Biochemist: The target is a VOC family protein from Gammaproteobacteria: MAVKLQKAALDAGIVTIDGERAAHFYGEVLGLPLAGEVRLPDIGLIRRYAAGDSTLRVFVPDTRPQRESSRDGMASQTGIRYLTLTISNLDETVAAVTAAGYKVPVAIRDLRPGVRVAQVEDADGNAIELMQQDS

The starting minibinder has 70 residues: GLSPEELRQLLKNKAVREFARFMRAAKAKGGRAIFDDPEVRRRVAAHMERLSLFLDPQEISLAYNYLKYE

Here is the predicted structure of the unmutated complex.
């Protein structure tokens, strides 16, 4: 038995304590369109960023979570550890991430002929893989 | 008078506050297990119906889980 997707794309959510740094990283540095923002009084703030048909939801709770995620790299623990954006402007994007002061744990490299990848981190240390596929 | 958008935000905020108050009061009475009670589930569903005028299903789901597990 397999799921019957009503939407042909995954959505993702992250929880952060610094909503402004997250908004800067996803909305400004990566340039994902802000598709919506809703303030839930006594709960927190949700911002939605579009990545094609996918939505990235950034939740800033009013009460600080007890723990922050590991910054020891995506392989340091189990869980959902990274997201991938497949983009056509890899060099420009990595340059913008670097210029904005965010970490680039894996510089642009060839994965195989016609495919290049990099790994960047948002302000919380969440890993974002950036992949470019030349046709 | 309020603009249509200002009124919408006021009504959304009221619905969210009422939901949060209900969730917290119910949890204070019977812990997390209270949300398995059929009458509590019916009242939760009624709140979610009102929230759906303002919030999408993922936002409602996030709010519910946040309040239940906070």
């Amino acid at each position: 038995m397999a799921v019957k997707l009503q939407k042909a794309a995954l959505d993702a959510g992250i929880v952060t304590i610094d909503g402004e740094r997250a908004a800067h990283f996803y909305g400004e540095v990566l340039g994902l369109p802000l598709a919506g923002e809703v303030r839930l009084p006594d709960i927190g703030l949700i911002r939605r960023y579009a990545a094609g048909d996918s939505t990235l939801r950034v939740f800033v709770p009013d009460t600080r979570p007890q723990r922050e995620s590991s910054r020891d790299g995506m392989a340091s623990q189990t869980g959902i550890r990274y997201l991938t954006l497949t983009i056509s402007n890899l060099d420009e994007t990595v340059a913008a991430v670097t210029a904005a002061g965010y970490k680039v744990p894996v510089a642009i490299r060839d994965l195989r002929p016609g495919v290049r990848v990099a790994q960047v981190e948002d302000a919380d240390g969440n890993a974002i893989e950036l992949m470019q596929q030349d046709s | 008078g309020l603009s249509p958008e200002e009124l919408r935000q006021l009504l959304k905020n009221k619905a969210v506050r009422e939901f949060a108050r209900f969730m917290r009061a119910a949890k204070a009475k019977g812990g997390r297990a209270i949300f398995d009670d059929p009458e509590v589930r019916r009242r939760v569903a009624a709140h979610m119906e009102r929230l759906s005028l303002f919030l999408d299903p993922q936002e409602i789901s996030l709010a519910y889980n946040y309040l239940k597990y906070e």

Where do they meet?

Structural biologist: Binder helices 1 and 4 and a loop cover the target's hydrophobic V38, L40, P41, I43, I46 and F59, bordered by its charged D11, D42, R48 and R57. All structures and outcomes here are computed, not measured.

Biochemist: In helix 4, A63 grazes target L40 and I43, while Y66 rests on target I43, F59 and P61. Which way does affinity move with A63P and Y66M?

Structural biologist: Sharply downward, by prediction. P63 sits closer, but M66 keeps only target F59. Proline may strain the helix, and losing the ring probably hurts too.

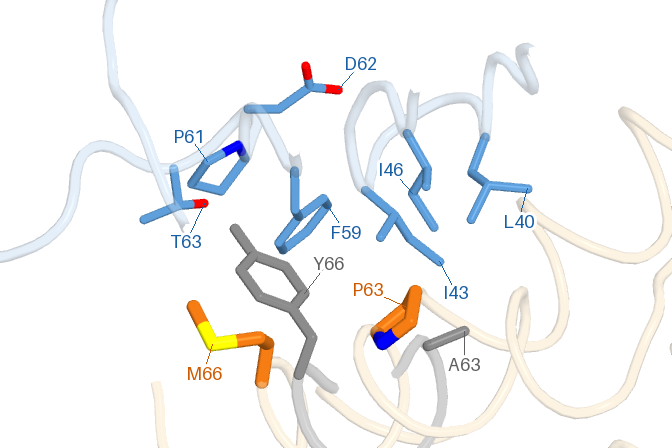
Y66M and A63P near target I43, F59 and P61, with old side chains gray, new ones orange and target residues blue. These views use one predicted model apiece and draw its polar contacts as dashes; the text follows the consensus of the predictions, so the two can differ.

Biochemist: Helix 1's N13 and R17 touch target P41; helix 4's E59 contacts target V38, I46, R48 and R57. True or false: N13H, R17M and E59D strengthen binding.

Structural biologist: False; predicted binding weakens. The P41 contacts and salt bridges persist, but D59 loses target V38, and binder K12 releases target V38 and R39, possibly loosening that edge.

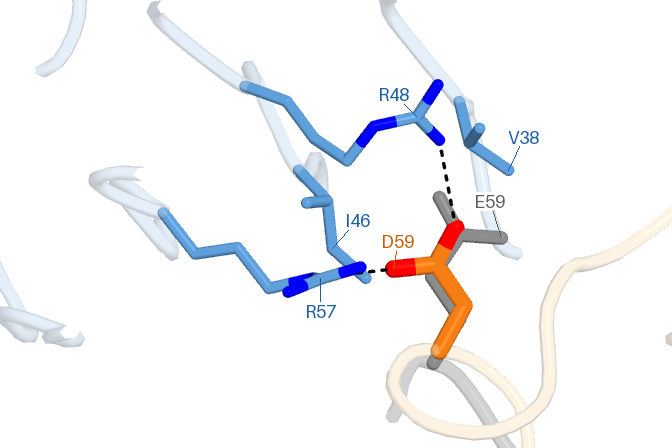
E59D beside target V38, I46, R48 and R57.

Biochemist: Helix 1's V16 touches target L40 and P41, and loop residue D56 pairs with target R57. Which binds more tightly, the template or a mutant with V16I, D56E and Y66H?

Structural biologist: Neither; their predictions look equivalent. E56 loses its salt bridge and H66 touches only target F59, but I16 and binder A20 gain target I43, perhaps compensating. The template stays.

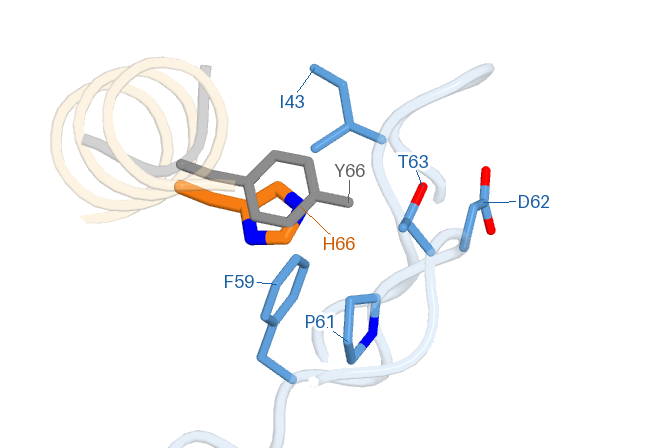
Y66H beside target I43, F59 and P61.

Biochemist: Helix 1's R24 hydrogen-bonds to target D42's backbone, and loop residue L55 touches target L40. Would R24I, L55I and Y66F be a gain or a loss?

Structural biologist: A large predicted loss. The mutant has no reliable placement, so contacts cannot explain why.

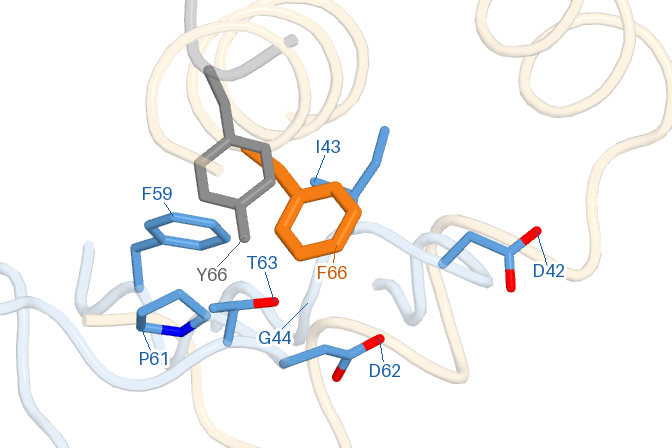
Y66F overlaid on the template's pose, near target I43, F59 and P61.

Biochemist: Helix 3's M48 makes no lasting contact; helix 4's L62 lies against target I46 and F59. Where does affinity go with M48A and L62I?

Structural biologist: Upward in the prediction, making this the template. A48 stays off the interface, I62 keeps both partners, and binder Y66 gains hydrogen bonds to target T63. Either mutation might subtly reseat helix 4.

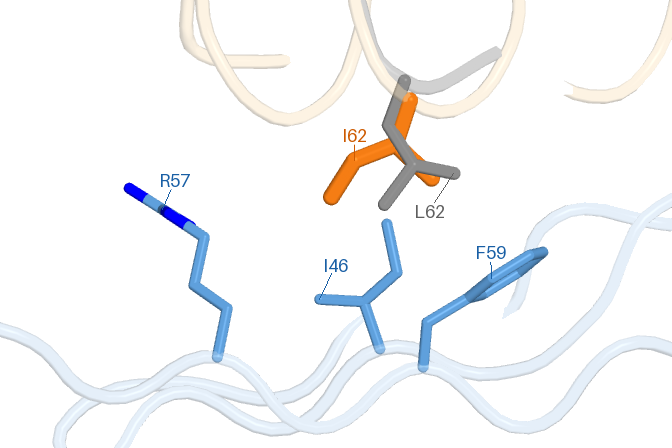
L62I beside target I46, R57 and F59.

Biochemist: Binder E59 now touches just target V38 and I46. True or false: E59D, with I62L and Y66W at the positions just described, strengthens binding.

Structural biologist: True, predicted binding improves, and all three carry forward. W66 spans target V15, F59, P61 and P65, D59 pairs with target R57, and L62 retains its position's contacts. The broad indole plausibly covers that hydrophobic patch better, though its effect isn't isolated.

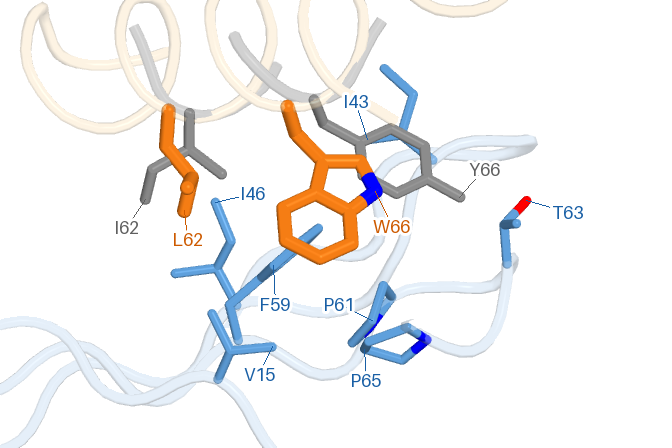
Y66W and I62L among target V15, I46, F59, P61 and P65.

Biochemist: Helix 1's K12 touches target V38 and hydrogen-bonds to target R39's backbone; binder A20 and L67 meet target I43. Does the template or the K12V, A20V, L67F mutant bind more tightly?

Structural biologist: The template, by a wide predicted margin. F67 keeps its contact, but V12 cannot supply lysine's hydrogen bond. V20 presses on target D42 and I43, perhaps explaining why binder R24 loses its bond too.

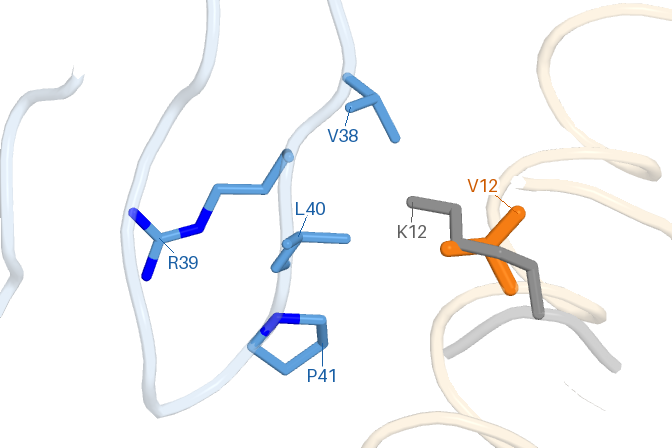
K12V beside target V38, R39 and L40.

Biochemist: Binder V16 now touches target L40, P41 and I43; helix 3's R41 has no steady partner. Are V16S and R41K a gain or a loss?

Structural biologist: A predicted gain, and both join the template. K41 remains unengaged, while S16 hydrogen-bonds to target P41's backbone. Binder A20 and A63 add packing, suggesting that the small serine permits a closer fit.

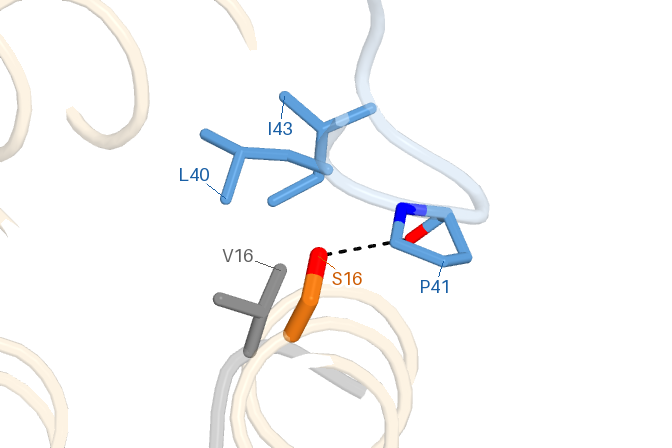
V16S beside target L40, P41 and I43.

Biochemist: Binder A20 now meets target D42 and I43, D59 pairs with target R57, and W66 covers its patch. How does affinity move with A20W, D59Y and W66I?

Structural biologist: Steeply downward, as modelled, with no convincing docked arrangement. Crowding, lost charge and reduced coverage are all possible causes.

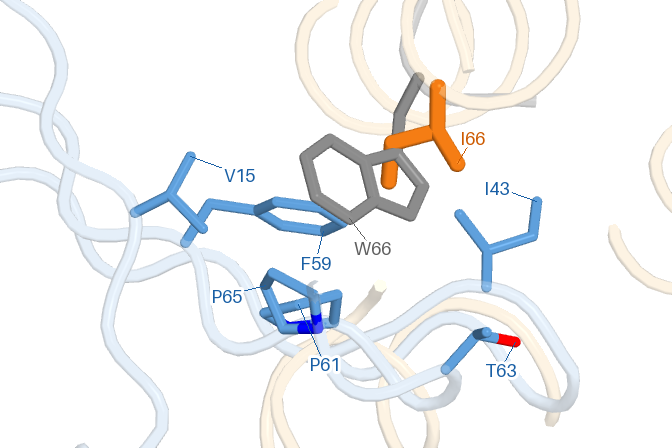
W66I overlaid on the template's pose, near target V15, F59, P61 and P65.

Biochemist: Binder R17 still touches target P41. True or false: R17E with W66V tightens binding.

Structural biologist: False; predicted binding is much weaker. V66 reaches only target F59, leaving most of the patch bare, and E17 probably repels nearby target D42.

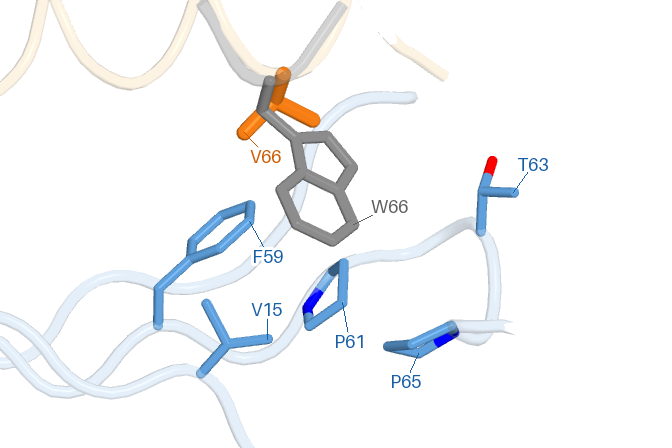
W66V beside target V15, F59, P61 and P65.

Biochemist: Binder K12 lies along target V38 and L40 while bonding to target R39. Which holds tighter, the template or the K12M, W66Y mutant?

Structural biologist: The template is predicted to, by far. M12 keeps the packing without the hydrogen bond. Y66 bonds to target T63's backbone but misses target V15 and P65. Both losses may matter.

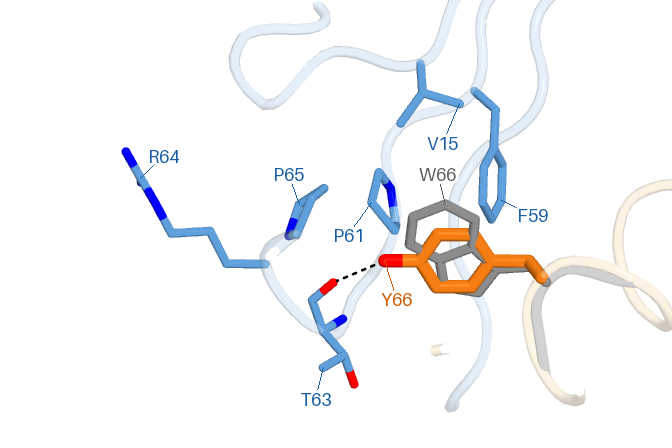
W66Y beside target V15, F59, T63 and P65.

Biochemist: Binder R17 and A20 line the target's P41 to I43 stretch. Would R17Y with A20V bring a gain or a loss?

Structural biologist: A large computed loss. Y17 merely brushes target D42, V20 keeps only target I43, and binder S16 loses its hydrogen bond. Added bulk may displace helix 1.

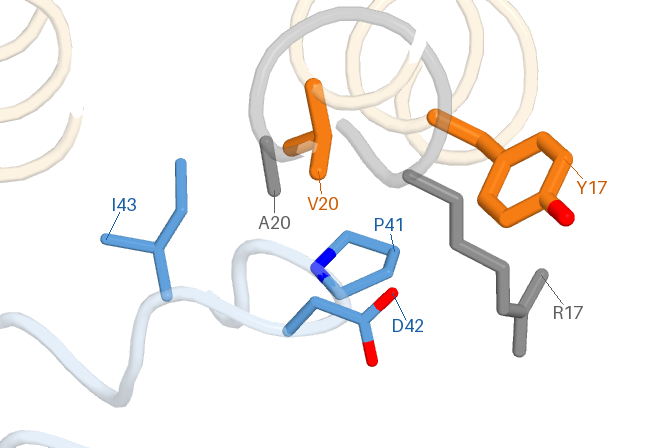
A20V and R17Y beside target P41, D42 and I43.

Biochemist: Binder D56 now bridges to target R48 and R57. Which way do A20I and D56T shift affinity?

Structural biologist: Far downward, by prediction, and the binding mode becomes uncertain. Threonine cannot form those salt bridges, and isoleucine may not fit alanine's space.

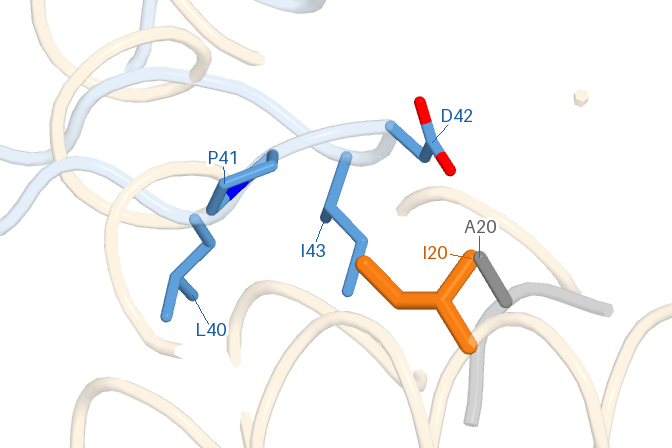
A20I overlaid on the template's pose, near target P41, D42 and I43.

Biochemist: Binder S16 bonds to target P41, and helix 4's Q58 to target D11 and R57. True or false: S16V with Q58E improves binding.

Structural biologist: False; modelled binding weakens. V16 trades a hydrogen bond for packing, and E58 only skims target R57. A carboxylate probably suits target D11 less well than glutamine's amide.

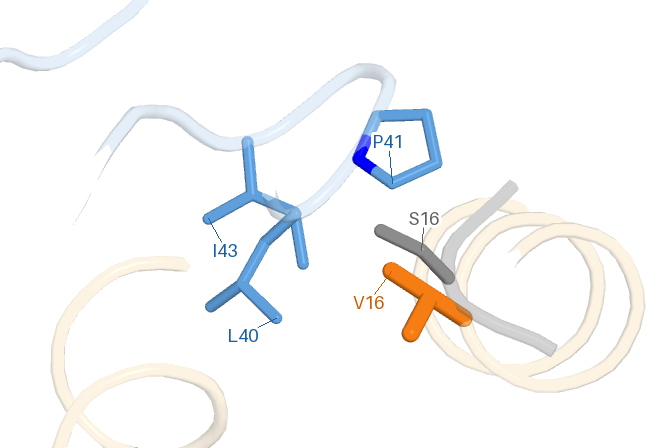
S16V beside target L40, P41 and I43.

Biochemist: Binder N13 touches target P41, and D56 holds the two target arginines. Which binds better, the N13W, D56E mutant or the template?

Structural biologist: Predictions strongly favor the template. The mutant cannot be placed reliably, so tryptophan's bulk and glutamate's extra length are only possible explanations.

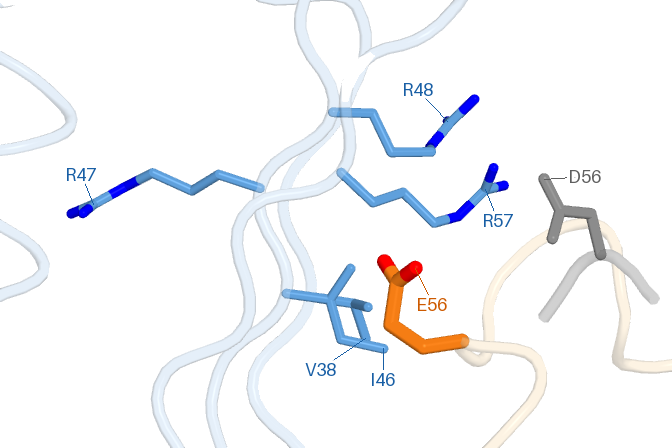
D56E overlaid on the template's pose, near target R48 and R57.

Biochemist: Helix 1's A26 has no stable contact, unlike S16 at target P41 and W66 on its patch. Gain or loss for S16V, A26S and W66Y?

Structural biologist: A heavy predicted loss, without a trustworthy pose. Giving up both serine's hydrogen bond and tryptophan's reach may be responsible.

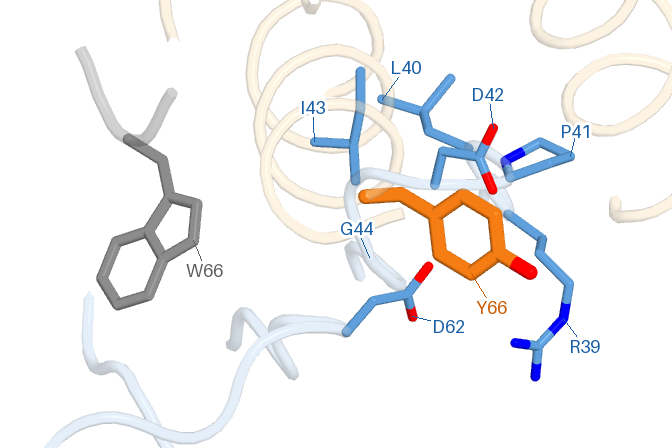
W66Y overlaid on the template's pose, with target P41, D42, I43 and D62.

Biochemist: Which design comes out best overall?

Structural biologist: The one carrying V16S, R41K, M48A, E59D and Y66W. It has a confidently modelled interface and is predicted to bind far better than the start: GLSPEELRQLLKNKASREFARFMRAAKAKGGRAIFDDPEVKRRVAAHAERLSLFLDPQDISLAYNWLKYE

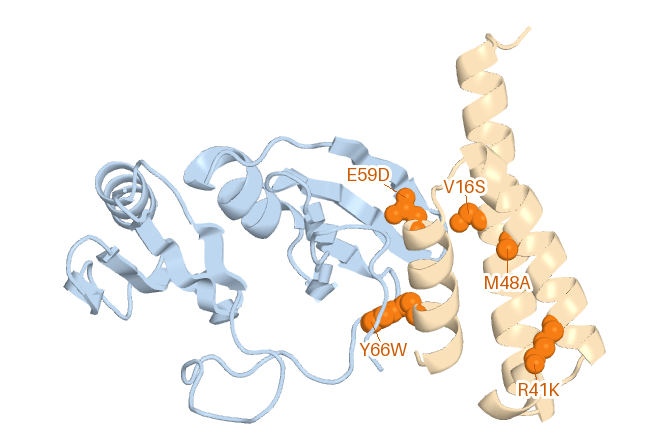
The final complex, with the target pale blue, the binder pale orange and changed side chains as orange spheres.

Biochemist: What does this target want from a binder?

Structural biologist: Mutations come in groups here, so individual preferences are inferences. On helix 4, predictions favor tryptophan at 66 across the target's V15, F59, P61 and P65 patch, with aliphatic packing from 62 and 67. They favor aspartates at 56 and 59 facing the target's arginines, and glutamine at 58 beside target D11.

On helix 1, they favor small residues, serine at 16 and alanine at 20, with K12, S16 and R24 donating hydrogen bonds to the target's backbone. They argue against bulk at 20, smaller side chains at 66, acids near target D11 or D42, and proline within helix 4.